# Designing a minibinder for a FAS1-like dehydratase domain

The target is a FAS1-like dehydratase domain-containing protein from Pseudonocardia.

Target sequence: MRVGPTFASRLAPVSDPYEVGREAIRAFAAAVGEPDPVYRDPDAARAQGHPDVIAPPTFVVSLTMRSEVQAAADAFGDIDIADVLHRDQSVVYSRPVRAGDRLVVTSGVSSREVDGRRLLALESDVRTTDGEHVCTTNSAVVYSGPVTR

Starting binder: MSEYKITVYNVERLDDDDDDDDVLGLALMRDDDGRYFLIRMRRDGDDDDIIIIPSSDVRLDGDDVTYYDPDLKRWMEGRIRR

Modelled complex:
Amino acid sequence: MRVGPTFASRLAPVSDPYEVGREAIRAFAAAVGEPDPVYRDPDAARAQGHPDVIAPPTFVVSLTMRSEVQAAADAFGDIDIADVLHRDQSVVYSRPVRAGDRLVVTSGVSSREVDGRRLLALESDVRTTDGEHVCTTNSAVVYSGPVTR
Amino acid sequence: MSEYKITVYNVERLDDDDDDDDVLGLALMRDDDGRYFLIRMRRDGDDDDIIIIPSSDVRLDGDDVTYYDPDLKRWMEGRIRR
């Protein structure tokens, strides 16, 4: 058994489309302490009815975060992440991300003022290059910084 | 369809005089199961611009966050921004 102490994990660079590999899933699962064999052993995943290893539910955040930062920059100019106070996110899956997926992330951002604070709403659509919906994320972000025009 | 809730806390590094401008962001992630980890994003990285720092390398005390940075090879201090 190669399970040992949890180590920091460096995620592979994100490309467009992003091809999900078994090793990226395994590294992420190890880093977040997810021991279930469905995240690392294809035979275990197939026994559970999946075509290949699946990713933990939080795996997609690294993909959507990069896309959402870019979308915010495009809409509002450079957004300083240091001015983001907190973020609540929901992820709604049609199915898990799995090894072999080729994913495209499309993100949008809007803002409004509520009770004197600026709220950003971020939404990401994650689907395969064949058009199959995998998940949608929605984030509510409290932003304290300036927004350039 | 299934739904997962994730809370992301922005963590401010407390190294005001640090020349390490490569860090784009530092975020503490918490999921529905109470698991957490830290994400460190770097601006000038090539293939290695997101690192997941496991909870075993993170210590939380209220809003104070201490974490081991494997690139800097030392413990760093941060604070959850409110």

All structures and binding outcomes here are computed predictions, not measurements.

## Mutant 1: Asp47Ile and Ile51Leu

In the binder's fourth strand, Asp47 has no lasting partner, while Ile51 rests against target Arg10. Replacing them leaves predicted binding unchanged. Ile47 reaches target Arg66 and Leu51 shifts to target Ala8, apparently an even trade. The starting design remains the current lead.

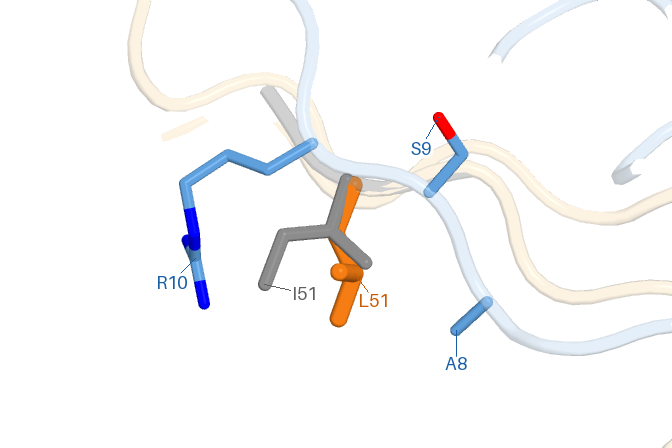
Ile51Leu near target Ala8, Ser9 and Arg10, with the old side chain gray, the new one orange and target residues blue. The close-ups each come from a single predicted structure, whose polar contacts are dashed; the discussion ignores those that don't recur across predictions.

## Mutant 2: Val8Pro, Gly25Leu, Asp33Lys and Asp48Leu

Val8, in the binder's first strand, forms a backbone hydrogen bond with target Arg87. Gly25 grazes target Ile81, while Asp33 and Asp48 have no stable partners.

Predicted binding is improved, and this mutant becomes the current lead. Pro8 gives up the hydrogen bond but lies along target His86, Arg87 and Asp88. Leu25 meets target Ile81, Leu48 touches target Val69 and bonds to Arg66 through its backbone, and Lys33 stays free. Added nonpolar contact probably helps, though no single substitution can be credited.

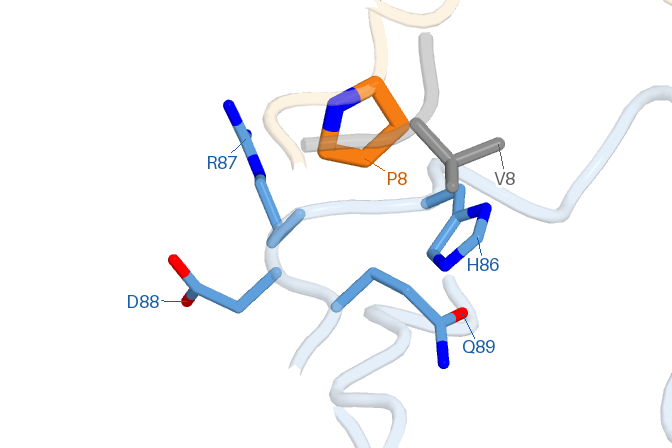
Val8Pro beside target His86, Arg87, Asp88 and Gln89.

## Mutant 3: Arg35His and Ile52Val

Binder Arg35 forms a salt bridge with target Glu34. Ile52 pairs its backbone with target Ser9 and touches Leu11, Phe28 and Ala31.

The predicted effect is neutral, so neither substitution is kept. His35 hydrogen-bonds to target Glu34, perhaps standing in for the salt bridge. Val52 retains only target Phe28, suggesting that the other contacts are dispensable.

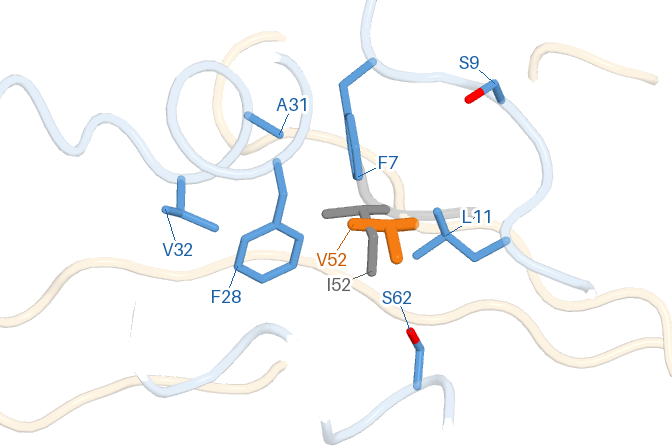
Ile52Val among target residues including Ser9, Leu11, Phe28 and Ala31.

## Mutant 4: Leu48Ile and Ser56Glu

Binder Leu48 contacts target Arg66 and Val69, and Ser56, in a loop, skims target Phe7. The mutant ranks level with the current lead, which stays. Ile48 preserves the same contacts, as expected of a similar hydrophobic residue. Glu56 gains contact with target Phe7 and a salt bridge to Arg2, to no evident benefit.

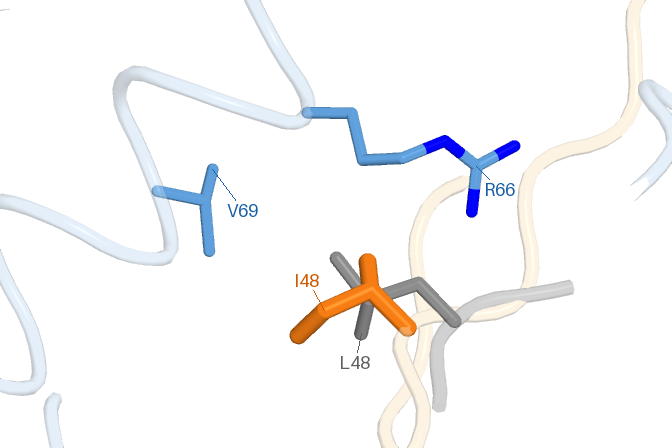
Leu48Ile next to target Arg66 and Val69.

## Mutant 5: Met1Val and Tyr4Asp

At the binder's N-terminus, Met1 lies against target Val92 and Tyr93. Tyr4 touches target Pro57 and Tyr93 and pairs its backbone with Val91.

Predicted binding is reduced, and the pair is dropped. Val1 hardly reaches the target, and Asp4 keeps its backbone bond but loses target Tyr93. Both shorter side chains may leave this largely nonpolar patch uncovered.

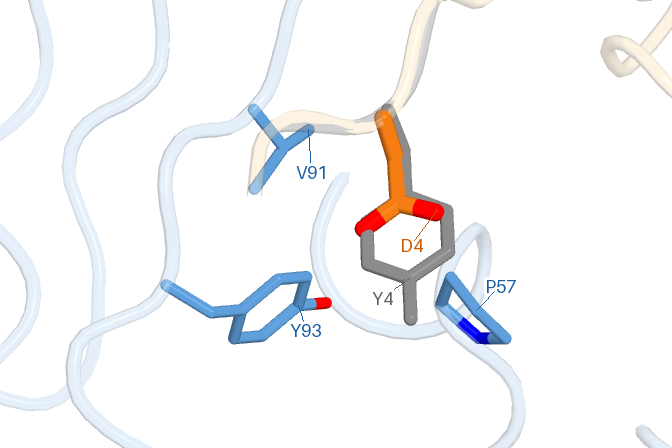
Tyr4Asp with target Pro57, Val91 and Tyr93.

## Mutant 6: Ser2Thr and Arg35Phe

Binder Ser2 makes a backbone hydrogen bond to target Tyr93, and Arg35, in the third strand, is salt-bridged to target Glu34.

This mutant outperforms the current lead in silico and replaces it. Thr2 keeps the bond, while Phe35 spreads across target Gly33, Glu34 and Pro35. A flat ring may suit this loop better than an exposed charge pair, although threonine's preference for strands could also contribute.

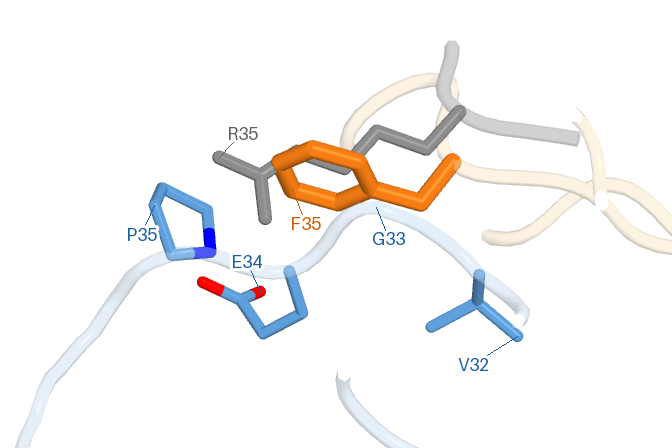
Arg35Phe against target Val32, Gly33, Glu34 and Pro35.

## Mutant 7: Asn10Thr and Met29Phe

Binder Asn10 touches target Leu85 and His86, hydrogen-bonding to the latter's backbone. Met29, in the second strand, contacts target His86 and Gln89.

The pair is predicted to stabilize the complex, and both join the current lead. Thr10 preserves the hydrogen bond and the Leu85 contact. Phe29 spans target His86 and the helical Val61 and Met65, plausibly filling a hydrophobic space between strand and helix.

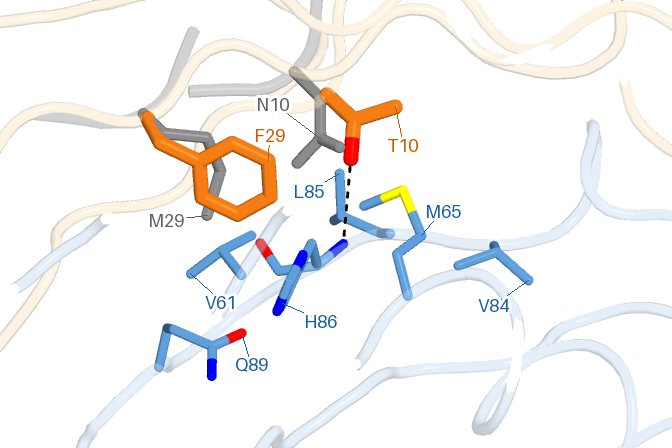
Met29Phe and Asn10Thr near target Val61, Met65, Leu85 and His86.

## Mutant 8: Ile50Pro and Ile52Val

Binder Ile50 and Ile52 pair their backbones with target Leu11 and Ser9. Ile50's side chain touches target Leu11 and Arg66, and Ile52's touches Phe28.

Predicted binding is unchanged, as is the current lead. Both backbone bonds disappear, leaving Pro50 against target Arg66 and Val52 against Phe28. The contacts do not explain why this costs so little.

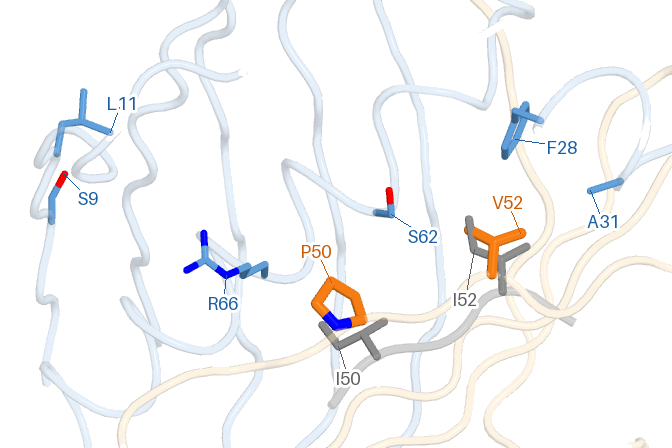
Ile52Val and Ile50Pro alongside target Ser9, Leu11, Phe28 and Arg66.

## Mutant 9: Met1Val, Thr2Ser, Thr10Ser and Phe35Arg

Binder Met1 touches target Val92 and Tyr93, while Thr2 and Thr10 bond to the backbones of target Tyr93 and His86. Phe35 covers the target from Val32 to Pro35.

The combination ranks lower and is set aside. Both serines keep their hydrogen bonds, but Val1 loosens its hold and Arg35 engages only target Glu34. Lost nonpolar contact likely outweighs the restored salt bridge.

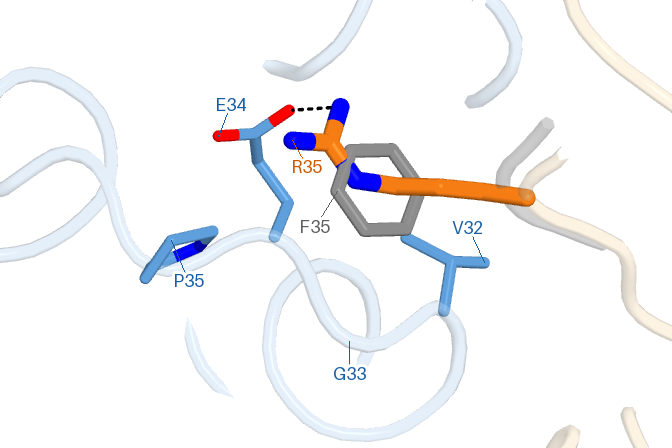
Phe35Arg facing target Val32, Gly33, Glu34 and Pro35.

## Mutant 10: Pro8Gly, Ile50Leu, Ile51Ala and Ser55Glu

Binder Pro8 runs along the target from His86 to Gln89. Ile50 pairs with target Leu11, Ile51 touches target Ala8, and Ser55 hydrogen-bonds to target Ala31.

The predicted effect is strongly negative, and nothing is kept. Gly8 regains the backbone bond to target Arg87 but loses proline's broad contact. Leu50 leaves target Leu11, Ala51 disengages, and Glu55 loses the Ala31 bonds. Weakening two separate regions may explain the size of the drop.

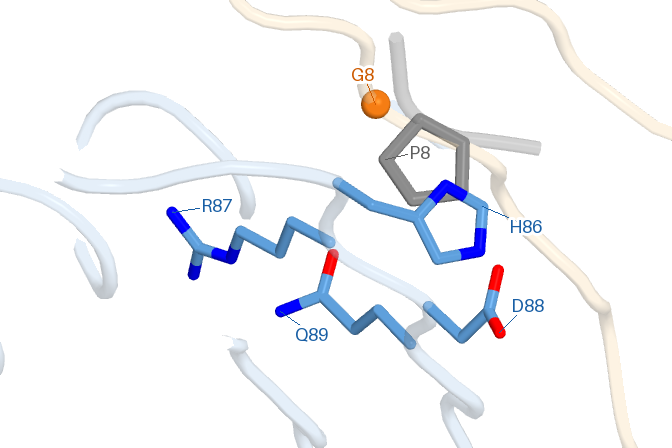
Pro8Gly beside target His86, Arg87, Asp88 and Gln89.

## Mutant 11: Tyr4Ile, Thr10Val, Leu24Val and Ile50Met

Binder Tyr4 sits against target Pro57 and Tyr93, and Thr10 bonds to target His86. Leu24 brushes target Ile81, and Ile50 contacts target Leu11 and Arg66.

This mutant underperforms in silico, so the current lead stands. Ile4, Val24 and Met50 keep their predecessors' contacts. Val10, lacking a hydroxyl, loses the hydrogen bond and shifts to target Ile81 and Val84, making it the likeliest cause.

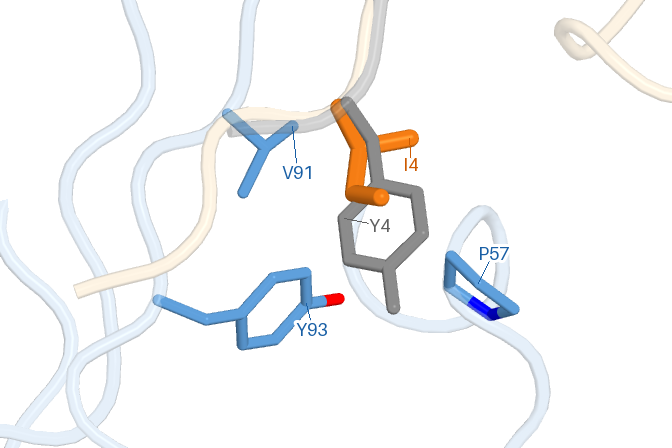
Tyr4Ile with target Pro57, Val91 and Tyr93.

## Mutant 12: Tyr4His and Ile50Pro

Binder Tyr4 touches target Pro57 and Tyr93, and Ile50 pairs with target Leu11. With both replaced, predicted binding holds steady, and neither change is adopted. His4 reproduces tyrosine's contacts, suggesting that a smaller ring suffices. Pro50 again sheds target Leu11 while keeping Arg66.

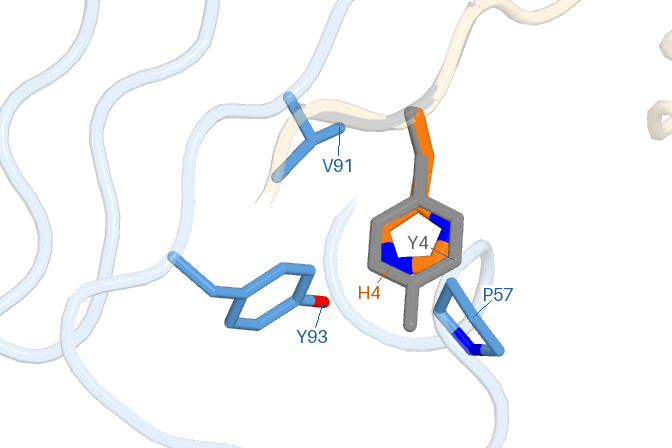
Tyr4His near target Pro57, Val91 and Tyr93.

## Mutant 13: Ala27Thr and Val58Ile

Neither Ala27 nor Val58, in the binder's second and fifth strands, consistently touches the target. The mutant ranks alongside the current lead and is not retained. Thr27 just reaches target His86 and Ile58 makes no lasting contact, so both seem peripheral.

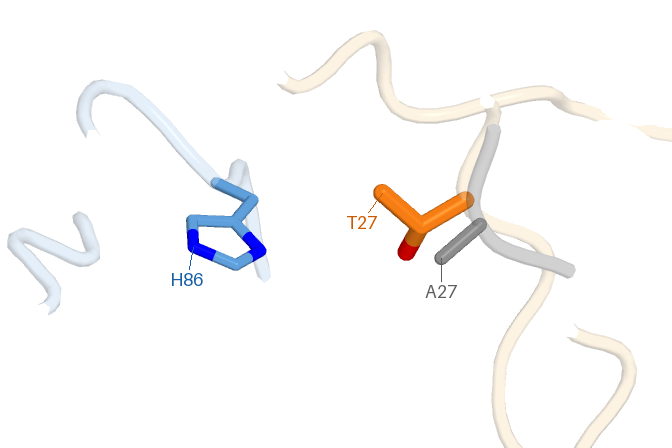
Ala27Thr close to target His86.

## Mutant 14: Tyr4His and Arg13Pro

In the binder's first strand, Tyr4 contacts target Pro57, Val91 and Tyr93, whereas Arg13 has no regular partner. The predicted effect is neutral, leaving the current lead in place. His4 again keeps those contacts, and Pro13 probably lies beyond the stretch that binds.

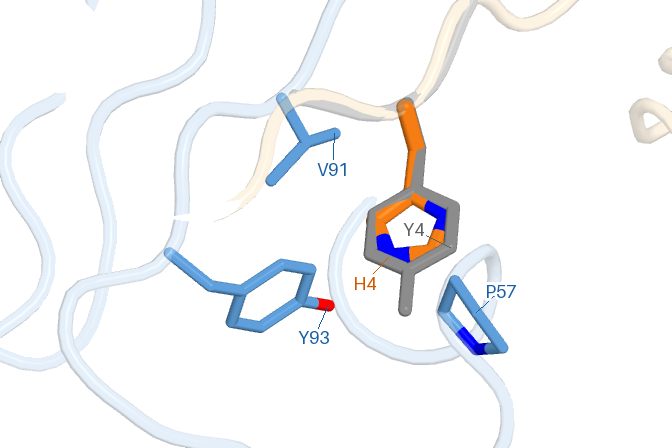
Tyr4His shown with target Pro57, Val91 and Tyr93.

## Mutant 15: Pro8Arg and Ser56Asp

Binder Pro8 lies along the target's His86 to Gln89 strand, and Ser56 is unengaged. Predicted binding is sharply reduced, and the pair is discarded. Arg8 abandons that strand to bond with the backbone of target Ile81, while Asp56 only grazes target Thr6. Binder Thr10 and Phe29 also lose target His86, suggesting that the long side chain disrupts the local fit.

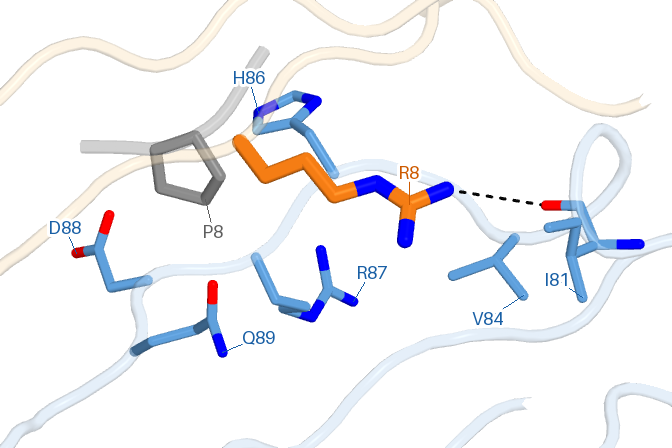
Pro8Arg near target Ile81, Val84 and His86 through Gln89.

## Mutant 16: Leu48Ala and Pro54Met

Binder Leu48 touches target Val69, and Pro54, in a loop, nestles against target Phe7, Ala8 and Ala31.

These substitutions are predicted to destabilize the complex markedly and are not kept. Ala48 retains its backbone bond to target Arg66 but cannot reach Val69. Met54 holds only target Ala31, and binder Ser55 loses a hydrogen bond there. Proline's rigidity may be what positions this loop.

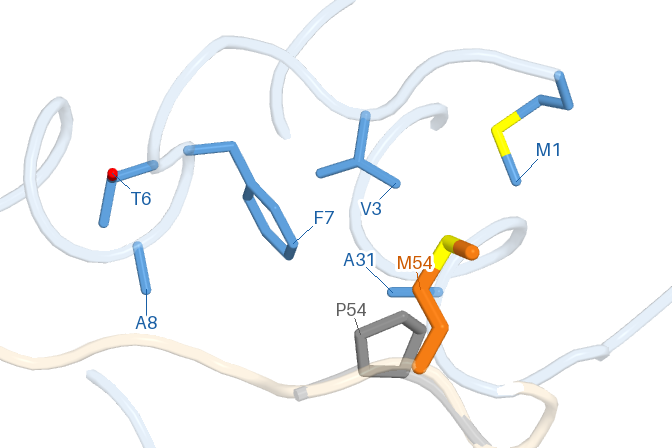
Pro54Met among target residues including Phe7, Ala8 and Ala31.

## Mutant 17: Thr10Tyr and Arg81Met

Binder Thr10 and Arg81 both touch target Leu85, and they hydrogen-bond to the backbones of target His86 and Ala82, respectively.

The mutant ranks far lower, so the current lead stays. Tyr10 only skims target Ile81 and Val84, and Met81 loses contact. Tyrosine is probably too bulky to place its hydroxyl as threonine does, and methionine's side chain cannot donate a hydrogen bond.

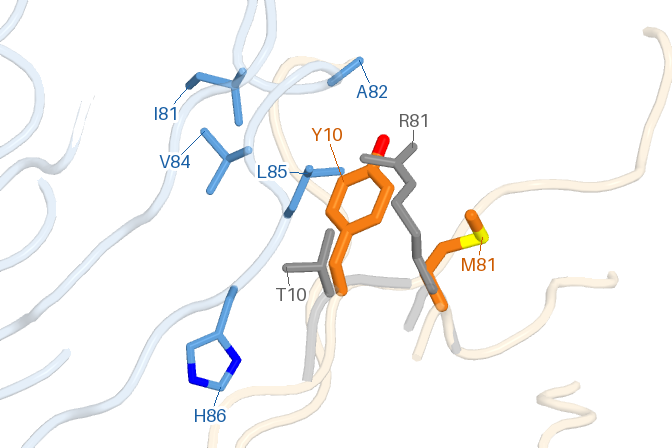
Thr10Tyr and Arg81Met around target Ile81, Ala82, Val84, Leu85 and His86.

## Mutant 18: Phe35His, Tyr36Ile, Pro54Trp and Ser56Arg

Binder Phe35 covers target Val32 to Pro35, and Tyr36 brushes target Ala31 and Val32. Pro54 touches target Phe7, Ala8 and Ala31, while Ser56 is free.

In silico, this mutant underperforms badly and is dropped. Trp54 bonds to target Phe7 and reaches Val32 and Gly33, and Arg56 also meets Phe7. However, His35 and Ile36 largely disengage, and binder Phe37, Leu48 and Ser55 lose contacts. The bulky tryptophan may be displacing its neighbors.

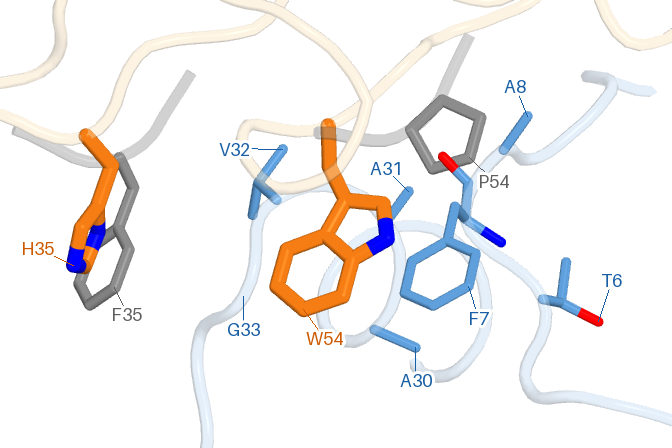
Pro54Trp and Phe35His near target Phe7, Ala8, Ala31, Val32 and Gly33.

## The resulting design

Mutant 7 is the best overall, with predicted binding far better than the start and a confidently modelled interface. It carries Ser2Thr, Val8Pro, Asn10Thr, Gly25Leu, Met29Phe, Asp33Lys, Arg35Phe and Asp48Leu.

Final binder: MTEYKITPYTVERLDDDDDDDDVLLLALFRDDKGFYFLIRMRRDGDDLDIIIIPSSDVRLDGDDVTYYDPDLKRWMEGRIRR

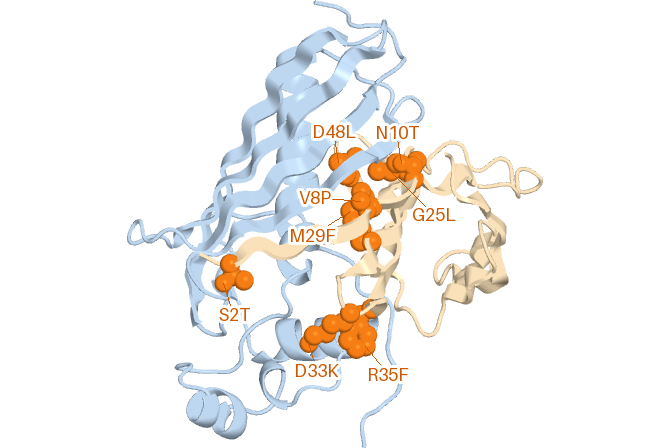
The final complex, with the target pale blue, the binder pale orange and side chains that differ from the start as orange spheres.

## What this target wants

The predictions favor a binder whose first strand pairs with the target's Gln89 to Tyr93 stretch. They favor methionine at binder position 1, a ring such as tyrosine or histidine at 4, proline at 8, and a small hydrogen-bond donor at 10. Binder Arg81 adds a nearby bond to target Ala82.

Elsewhere, they favor hydrophobic cover: binder Leu25 on target Ile81, Phe29 on target Val61 and Met65, Phe35 over the target's Gly33 to Pro35 loop, and leucine or isoleucine at 48 against target Val69. Pro54 and Ser55 suit the surface around target Ala31, while positions 50 and 52 tolerate some variation.

Because substitutions came in groups, individual blame is uncertain. Still, the predictions argue against replacing Pro8 or Pro54, shortening the side chains at 1 or 48, putting aspartate at 4 or valine or tyrosine at 10, and trading Phe35's broad contact for a salt bridge.